Student: What chemical problem does this site on the Eubacteriales anti-sigma factor antagonist pose?

Tutor: Its helices expose greasy side chains and glycines beside positively charged residues. A binder must cover the nonpolar surface while giving partners to polar groups that lose their water.

Student: The target sequence is: MNVTIEKCGDELIAALAGEIDHHNSKQIREAIDAELERGGYKLLTFDLESVSFMDSSGIGIVLGRYKVVSKRGGRLRIINANRRVERILRMAGIFSIAEYRQRRA

And the starting minibinder, 77 residues long, is: SLTWDDVFDILDQRGSQISPAELERLLRFVAENVRRASPEERAAVRVAARQLLIVAERFGDPFRRPVRRLAELADSQ

Structure prediction before any mutation:
């Protein structure tokens, strides 16, 4: 399973897992969008602790959800990316549209 | 005709699976429109432009140089 959804007040947490690419991107999009359609979220958090790699399909997922959330006045956050994924996100410029926080164990 | 929403949707739905023909259309649109993006949209537009450049790297030289120059224009300070 490449996505787990958790709700905490007005925060929606999408915990992603594995290598995020075109093989699993549809499943991830559909799970997140189903919850976003319900409304009421001011923050969408991608928890990438279990993500080992991400390509442009993964970046597209993040950008697409940013568009949805920001139109509604919400924010995007990314947490727990490993060094490889963090570098990919930084090279893509994702941190200009998302808050980034390293969660400590 | 394309909009920024179309660019974001294609990146979202297709990602690494964008075809060369789609890529050419998207790159042309970005080249024509990137400098007109509002301050509020510029960050997301720059991410999209960078992603299209990354996708273009898979298809070789015809796409790389023109796209890289245009992405740099979108990032100008």
């Amino acid at each position: 399973m490449n996505v787990t959804i958790e709700k905490c007040g007005d925060e929606l947490i999408a915990a992603l897992a594995g290598e995020i690419d075109h093989h699993n991107s549809k499943q991830i999009r559909e799970a997140i969008d189903a919850e976003l359609e319900r409304g009421g979220y001011k923050l969408l958090t991608f928890d990438l602790e279990s993500v080992s790699f991400m390509d442009s399909s993964g970046i597209g997922i993040v950008l697409g959800r940013y568009k949805v959330v920001s139109k509604r006045g919400g924010r995007l956050r990314i947490i727990n990316a490993n060094r490889r994924v963090e570098r990919i996100l930084r090279m893509a410029g994702i941190f200009s549209i998302a808050e980034y926080r390293q969660r400590r164990a | 005709s394309l909009t920024w929403d179309d660019v974001f949707d294609i990146l979202d739905q297709r990602g690494s699976q964008i075809s060369p023909a789609e890529l050419e259309r998207l790159l042309r649109f970005v080249a024509e429109n990137v400098r007109r993006a509002s301050p509020e949209e510029r960050a997301a537009v720059r991410v999209a432009a960078r992603q299209l450049l990354i996708v273009a790297e898979r298809f070789g030289d015809p796409f790389r140089r023109p796209v890289r120059r245009l992405a740099e224009l979108a990032d100008s300070q």

How should I read the results?

Tutor: Structures and outcomes alike are model predictions, so experiments might show something different.

Student: Beginning with the binder's D9E and A44Y, what happens?

Tutor: The pair is computed to be unfavorable. Binder D9 has no steady contact, while A44 rests against target Y66. Tyrosine may crowd that spot, but the variant has no reliable placement to confirm it.

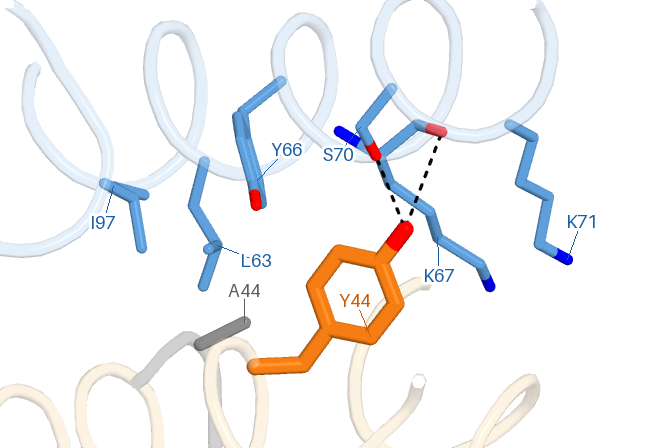
A44Y near target Y66 and K67, with the old side chain gray, the new one orange and target residues blue. These views use one predicted model apiece and draw its polar contacts as dashes; the text goes by what most predictions agree on, which may be fewer bonds.

Student: What about D12H?

Tutor: It is predicted to destabilize the complex greatly. Binder D12 forms a salt bridge with target R65, lies against G64 and has a backbone hydrogen bond with R29. Histidine's contacts are uncertain, but it is bulkier and lacks the negative charge, probably a poor match here.

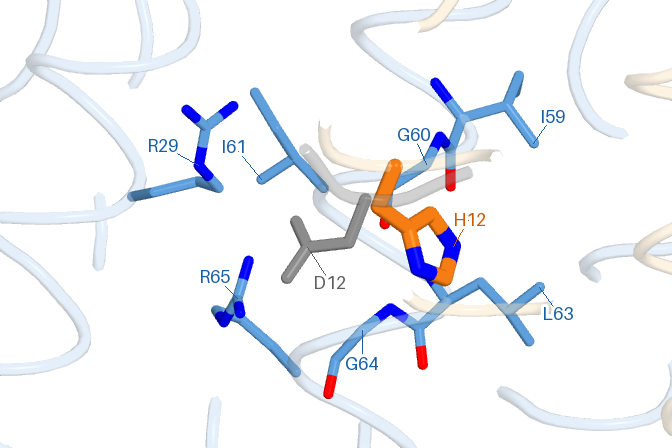
D12H overlaid on the earlier pose, near target R29, G64 and R65.

Student: And D5S, Q17Y and R50N together?

Tutor: That variant is computed to be unfavorable. In the starting design, D5 pairs with target K71, Q17 hydrogen-bonds to target H22, and R50 leans on target A92. With all three altered and no dependable pose, the cause stays open.

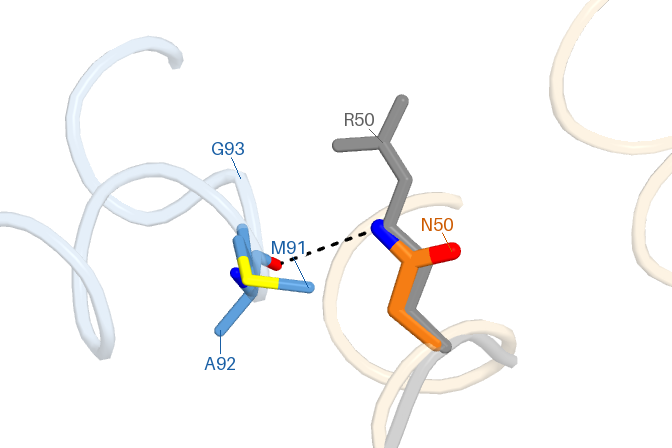
R50N beside target M91, A92 and G93.

Student: How do A43I, Q51R and V55W fare?

Tutor: Strong destabilization is predicted. The original helix 3 residues meet target S96, I59 and, faintly, S56, respectively. Every swap adds bulk, so crowding is plausible, though the new arrangement is unresolved.

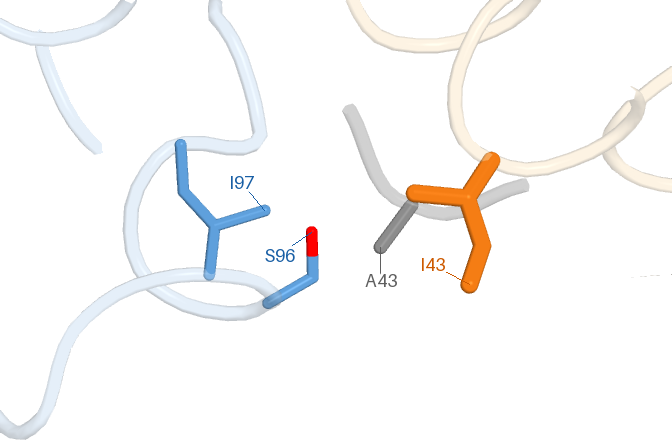
A43I superimposed on the earlier pose, by target S96 and I97.

Student: What does L11Y do?

Tutor: It is computed to be highly unfavorable. Binder L11 only grazes target G60 and L63, and the variant cannot be placed confidently. Perhaps a ring fits this space poorly.

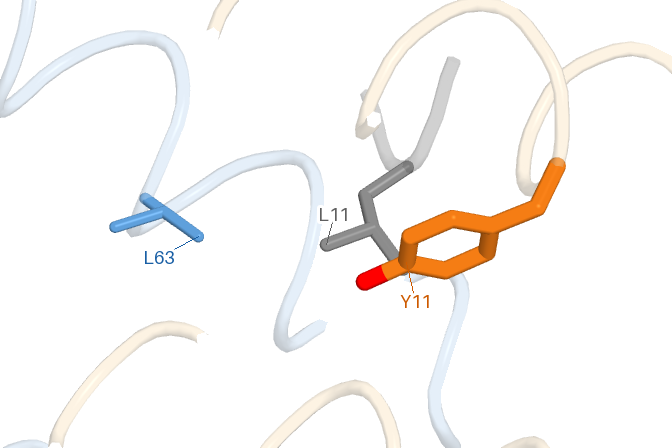
L11Y laid onto the earlier pose, next to target L63.

Student: Suppose we combine F8Y, Q17R and A44N.

Tutor: The complex is predicted to be much less stable, with no trustworthy pose. Binder F8 lies against target L63 and K67, Q17 against target H22, and A44 against target Y66. Added polarity at packing sites may hurt, as may the new charge.

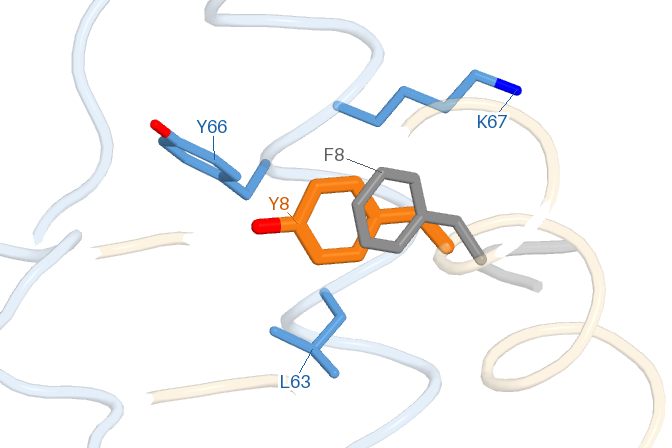
F8Y with target L63, Y66 and K67.

Student: And L11H?

Tutor: This swap is computed to be very unfavorable, and its contacts are undetermined. Histidine and tyrosine both bring polar rings, which suggests that leucine's shape or greasiness matters more than its light contacts imply.

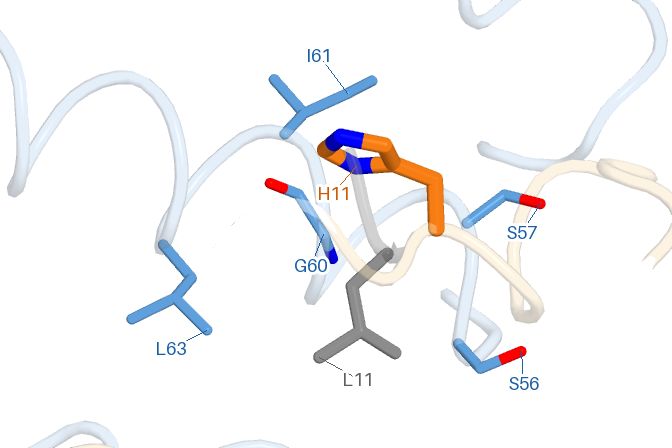
L11H overlaid on the earlier pose, near target G60 and L63.

Student: What comes of R14A?

Tutor: It is predicted to destabilize the complex severely, leaving the docking uncertain. Binder R14 merely brushes target S57, so the contacts don't explain this.

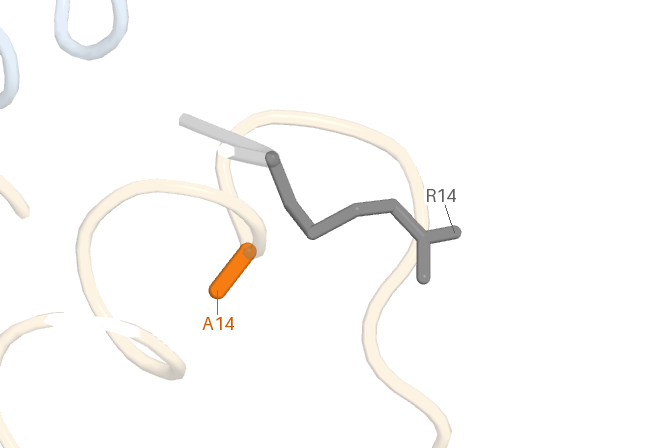
R14A on the earlier pose, with no target residue close enough to draw.

Student: How about F8S, D9P and S16T?

Tutor: Together they are computed to be strongly unfavorable, without a clear pose. Serine probably forfeits F8's packing, proline may disrupt helix 1, and threonine could disturb S16's hydrogen bonds to target S57. Their effects can't be separated.

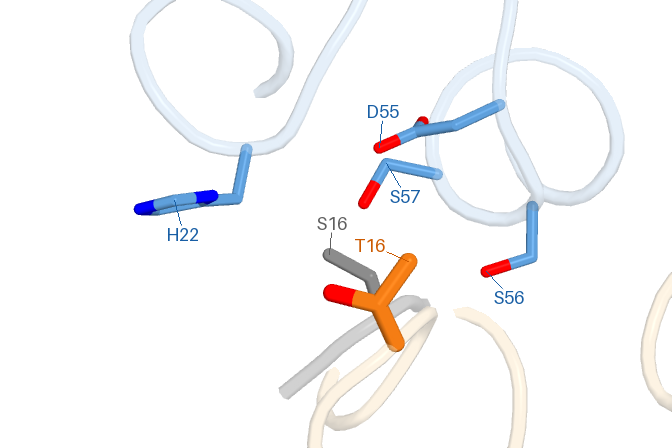
S16T superimposed on the earlier pose, near target H22, S56 and S57.

Student: What does G15A do?

Tutor: It is predicted to stabilize the complex greatly, and replaces the starting design as the current lead. In this binder loop, glycine skims target S56 and S57, while alanine skims only S56. Elsewhere, binder V47 gains packing with target I97, binder I54 meets target M91, and binder Q51 hydrogen-bonds to the target's S56 backbone. Lost are D5's salt bridge, S16's backbone bond to target S57 and V47's contact with target G93. The methyl group may restrict the loop and reseat the binder.

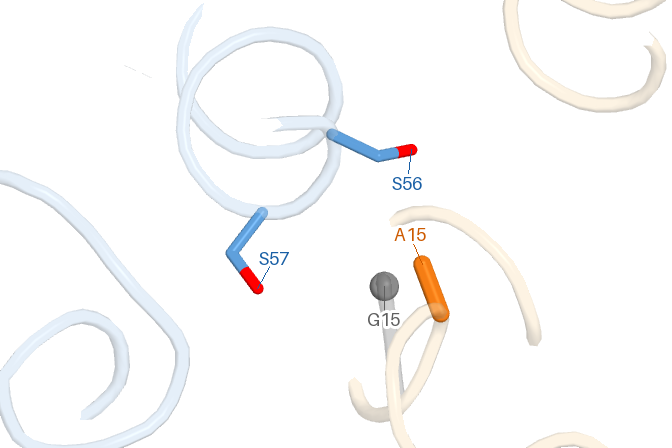
G15A beside target S56 and S57.

Student: On that lead, what about L11I with E57N?

Tutor: The pair is computed to be very unfavorable and isn't kept. Binder L11 and E57 only lightly touch target G60 and M91, respectively, and the new contacts are unknown. Isoleucine is greasy too, so shape may matter at 11, though E57N could be responsible.

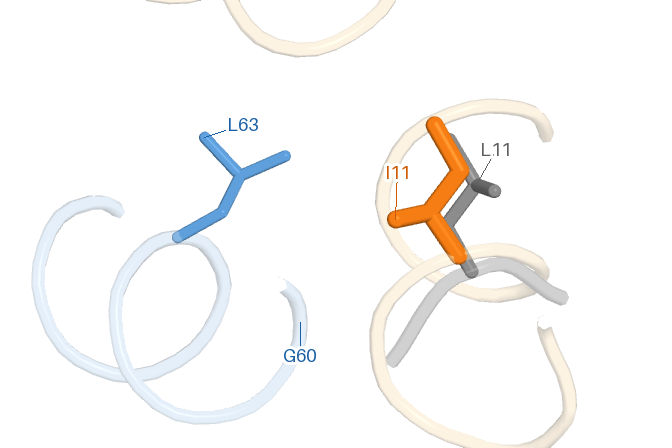
L11I near target G60 and L63.

Student: And A43P with Q51L?

Tutor: This variant is computed to be favorable and becomes the current lead. Binder position 43 stays peripheral, grazing target Y66 and I97 instead of S96 and I97. At 51, leucine gives up glutamine's hydrogen bonds to target S56 and nestles against S56 and I59, plausibly suiting the greasy I59. Binder D12 also regains packing with target G64, while binder S16 and R50 gain backbone hydrogen bonds with target S56 and M91. Neither swap can take sole credit.

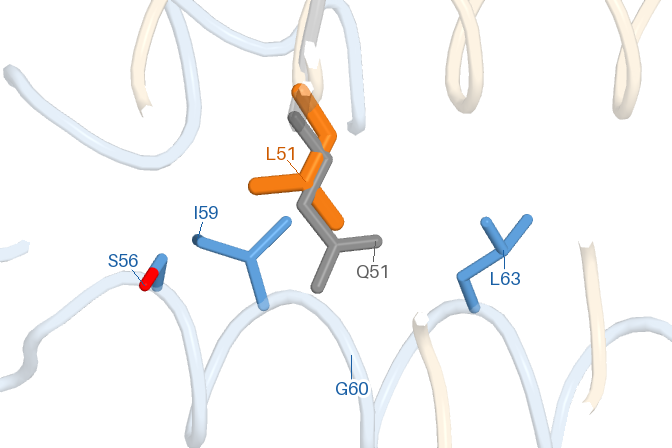
Q51L among target S56, I59, G60 and L63.

Student: What happens with F8Q and R50E?

Tutor: They are predicted to destabilize the complex sharply. Binder F8 covers target L63 and K67, while R50 bonds to the target's M91 backbone and lies over A92 and G93. No reliable pose emerges, but glutamine lacks the ring and glutamate's side chain cannot donate that bond, so either might hurt.

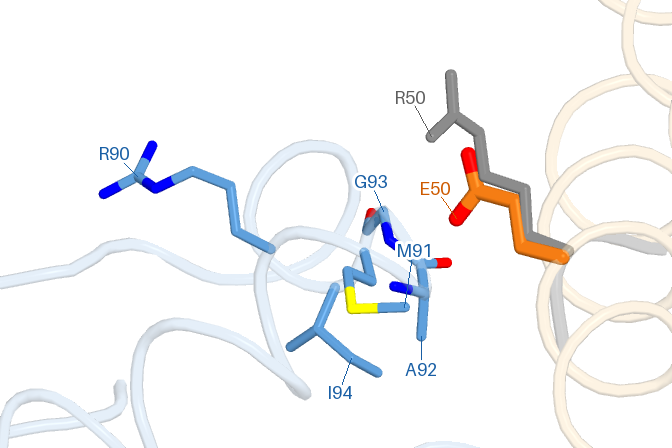
R50E laid onto the earlier pose, by target M91, A92 and G93.

Student: How do S16G, R58P and D75R fare?

Tutor: They are predicted to stabilize the complex, and all join the current lead. Binder S16 hydrogen-bonds to target S56 and S57, whereas G16 makes a backbone bond to S57. Glycine may let the loop turn more easily. Binder positions 58 and 75 have no steady target contact before or after, but could contribute indirectly.

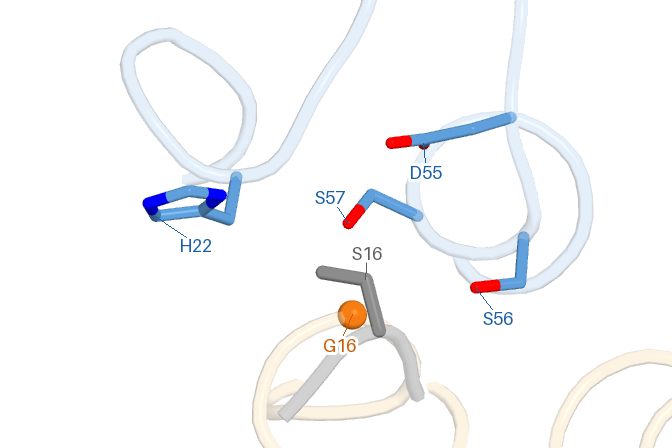
S16G near target H22, D55, S56 and S57.

Student: What about Q13E and E24R?

Tutor: Computed stability is essentially unchanged, so the current lead stays. Binder Q13 hydrogen-bonds to target R29, while E13 hardly reaches it, and position 24 remains out of steady contact. Charge attraction might offset the lost bond.

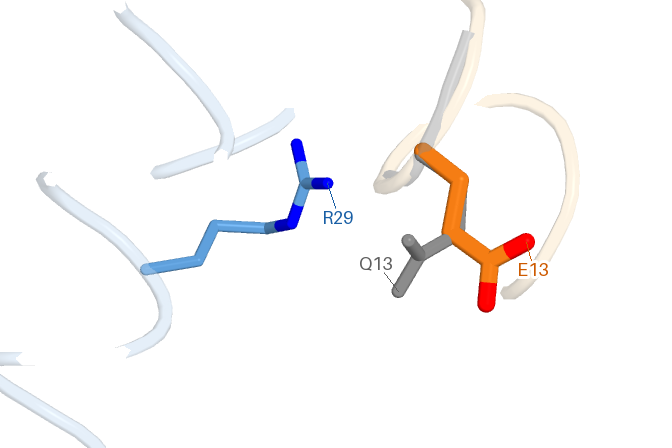
Q13E beside target R29.

Student: And F8I, D12Q and R46T?

Tutor: That combination is computed to be highly unfavorable, with uncertain geometry. Binder R46 has no lasting contact, so likelier causes are losing F8's ring against target L63 and K67, or D12's charge opposite target R65.

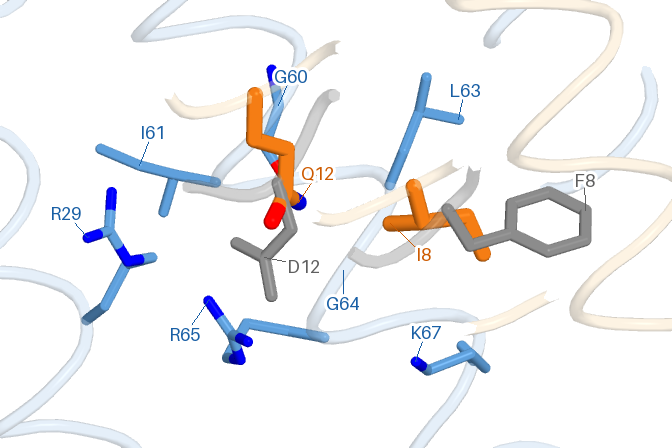
D12Q and F8I with target R29, L63, G64, R65 and K67.

Student: Which design is best overall?

Tutor: The one carrying G15A, S16G, A43P, Q51L, R58P and D75R. Its interface is confidently modelled, and it is computed to be far more favorable than the start. Its sequence is: SLTWDDVFDILDQRAGQISPAELERLLRFVAENVRRASPEERPAVRVAARLLLIVAEPFGDPFRRPVRRLAELARSQ

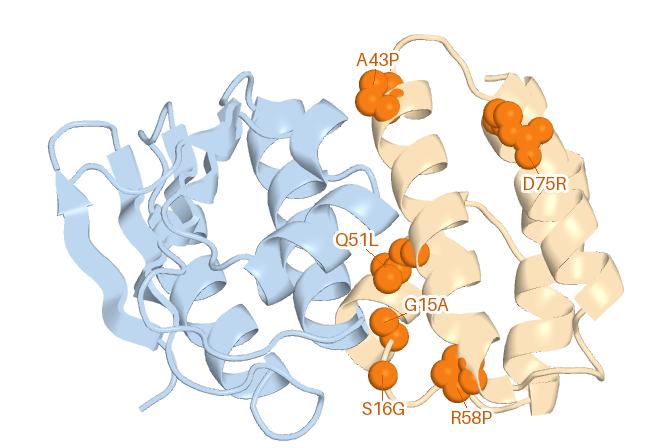
The whole final complex, target pale blue and binder pale orange, with side chains that differ from the start as orange spheres.

Student: So what does this target want from a binder?

Tutor: On binder helix 1, the predictions favor aspartate at 12 facing target R65 and R29, phenylalanine at 8 over target L63 and K67, and keeping L11 and R14. In the loop, they favor small residues beside target S56 and S57, most clearly alanine at 15.

On helix 3, they favor a nonpolar face, with A44, V47, L51 and I54 covering target Y66, L63, I59 and M91, respectively, and R50 bonding to the target backbone at R90 and M91. Support for binder positions 8, 16, 44, 50 and 51 comes from combined swaps, and for 47 and 54 from contacts alone.

The predictions argue against polar rings at 11, histidine at 12 and alanine at 14 and, less certainly, against replacing F8 or R50 or enlarging A44.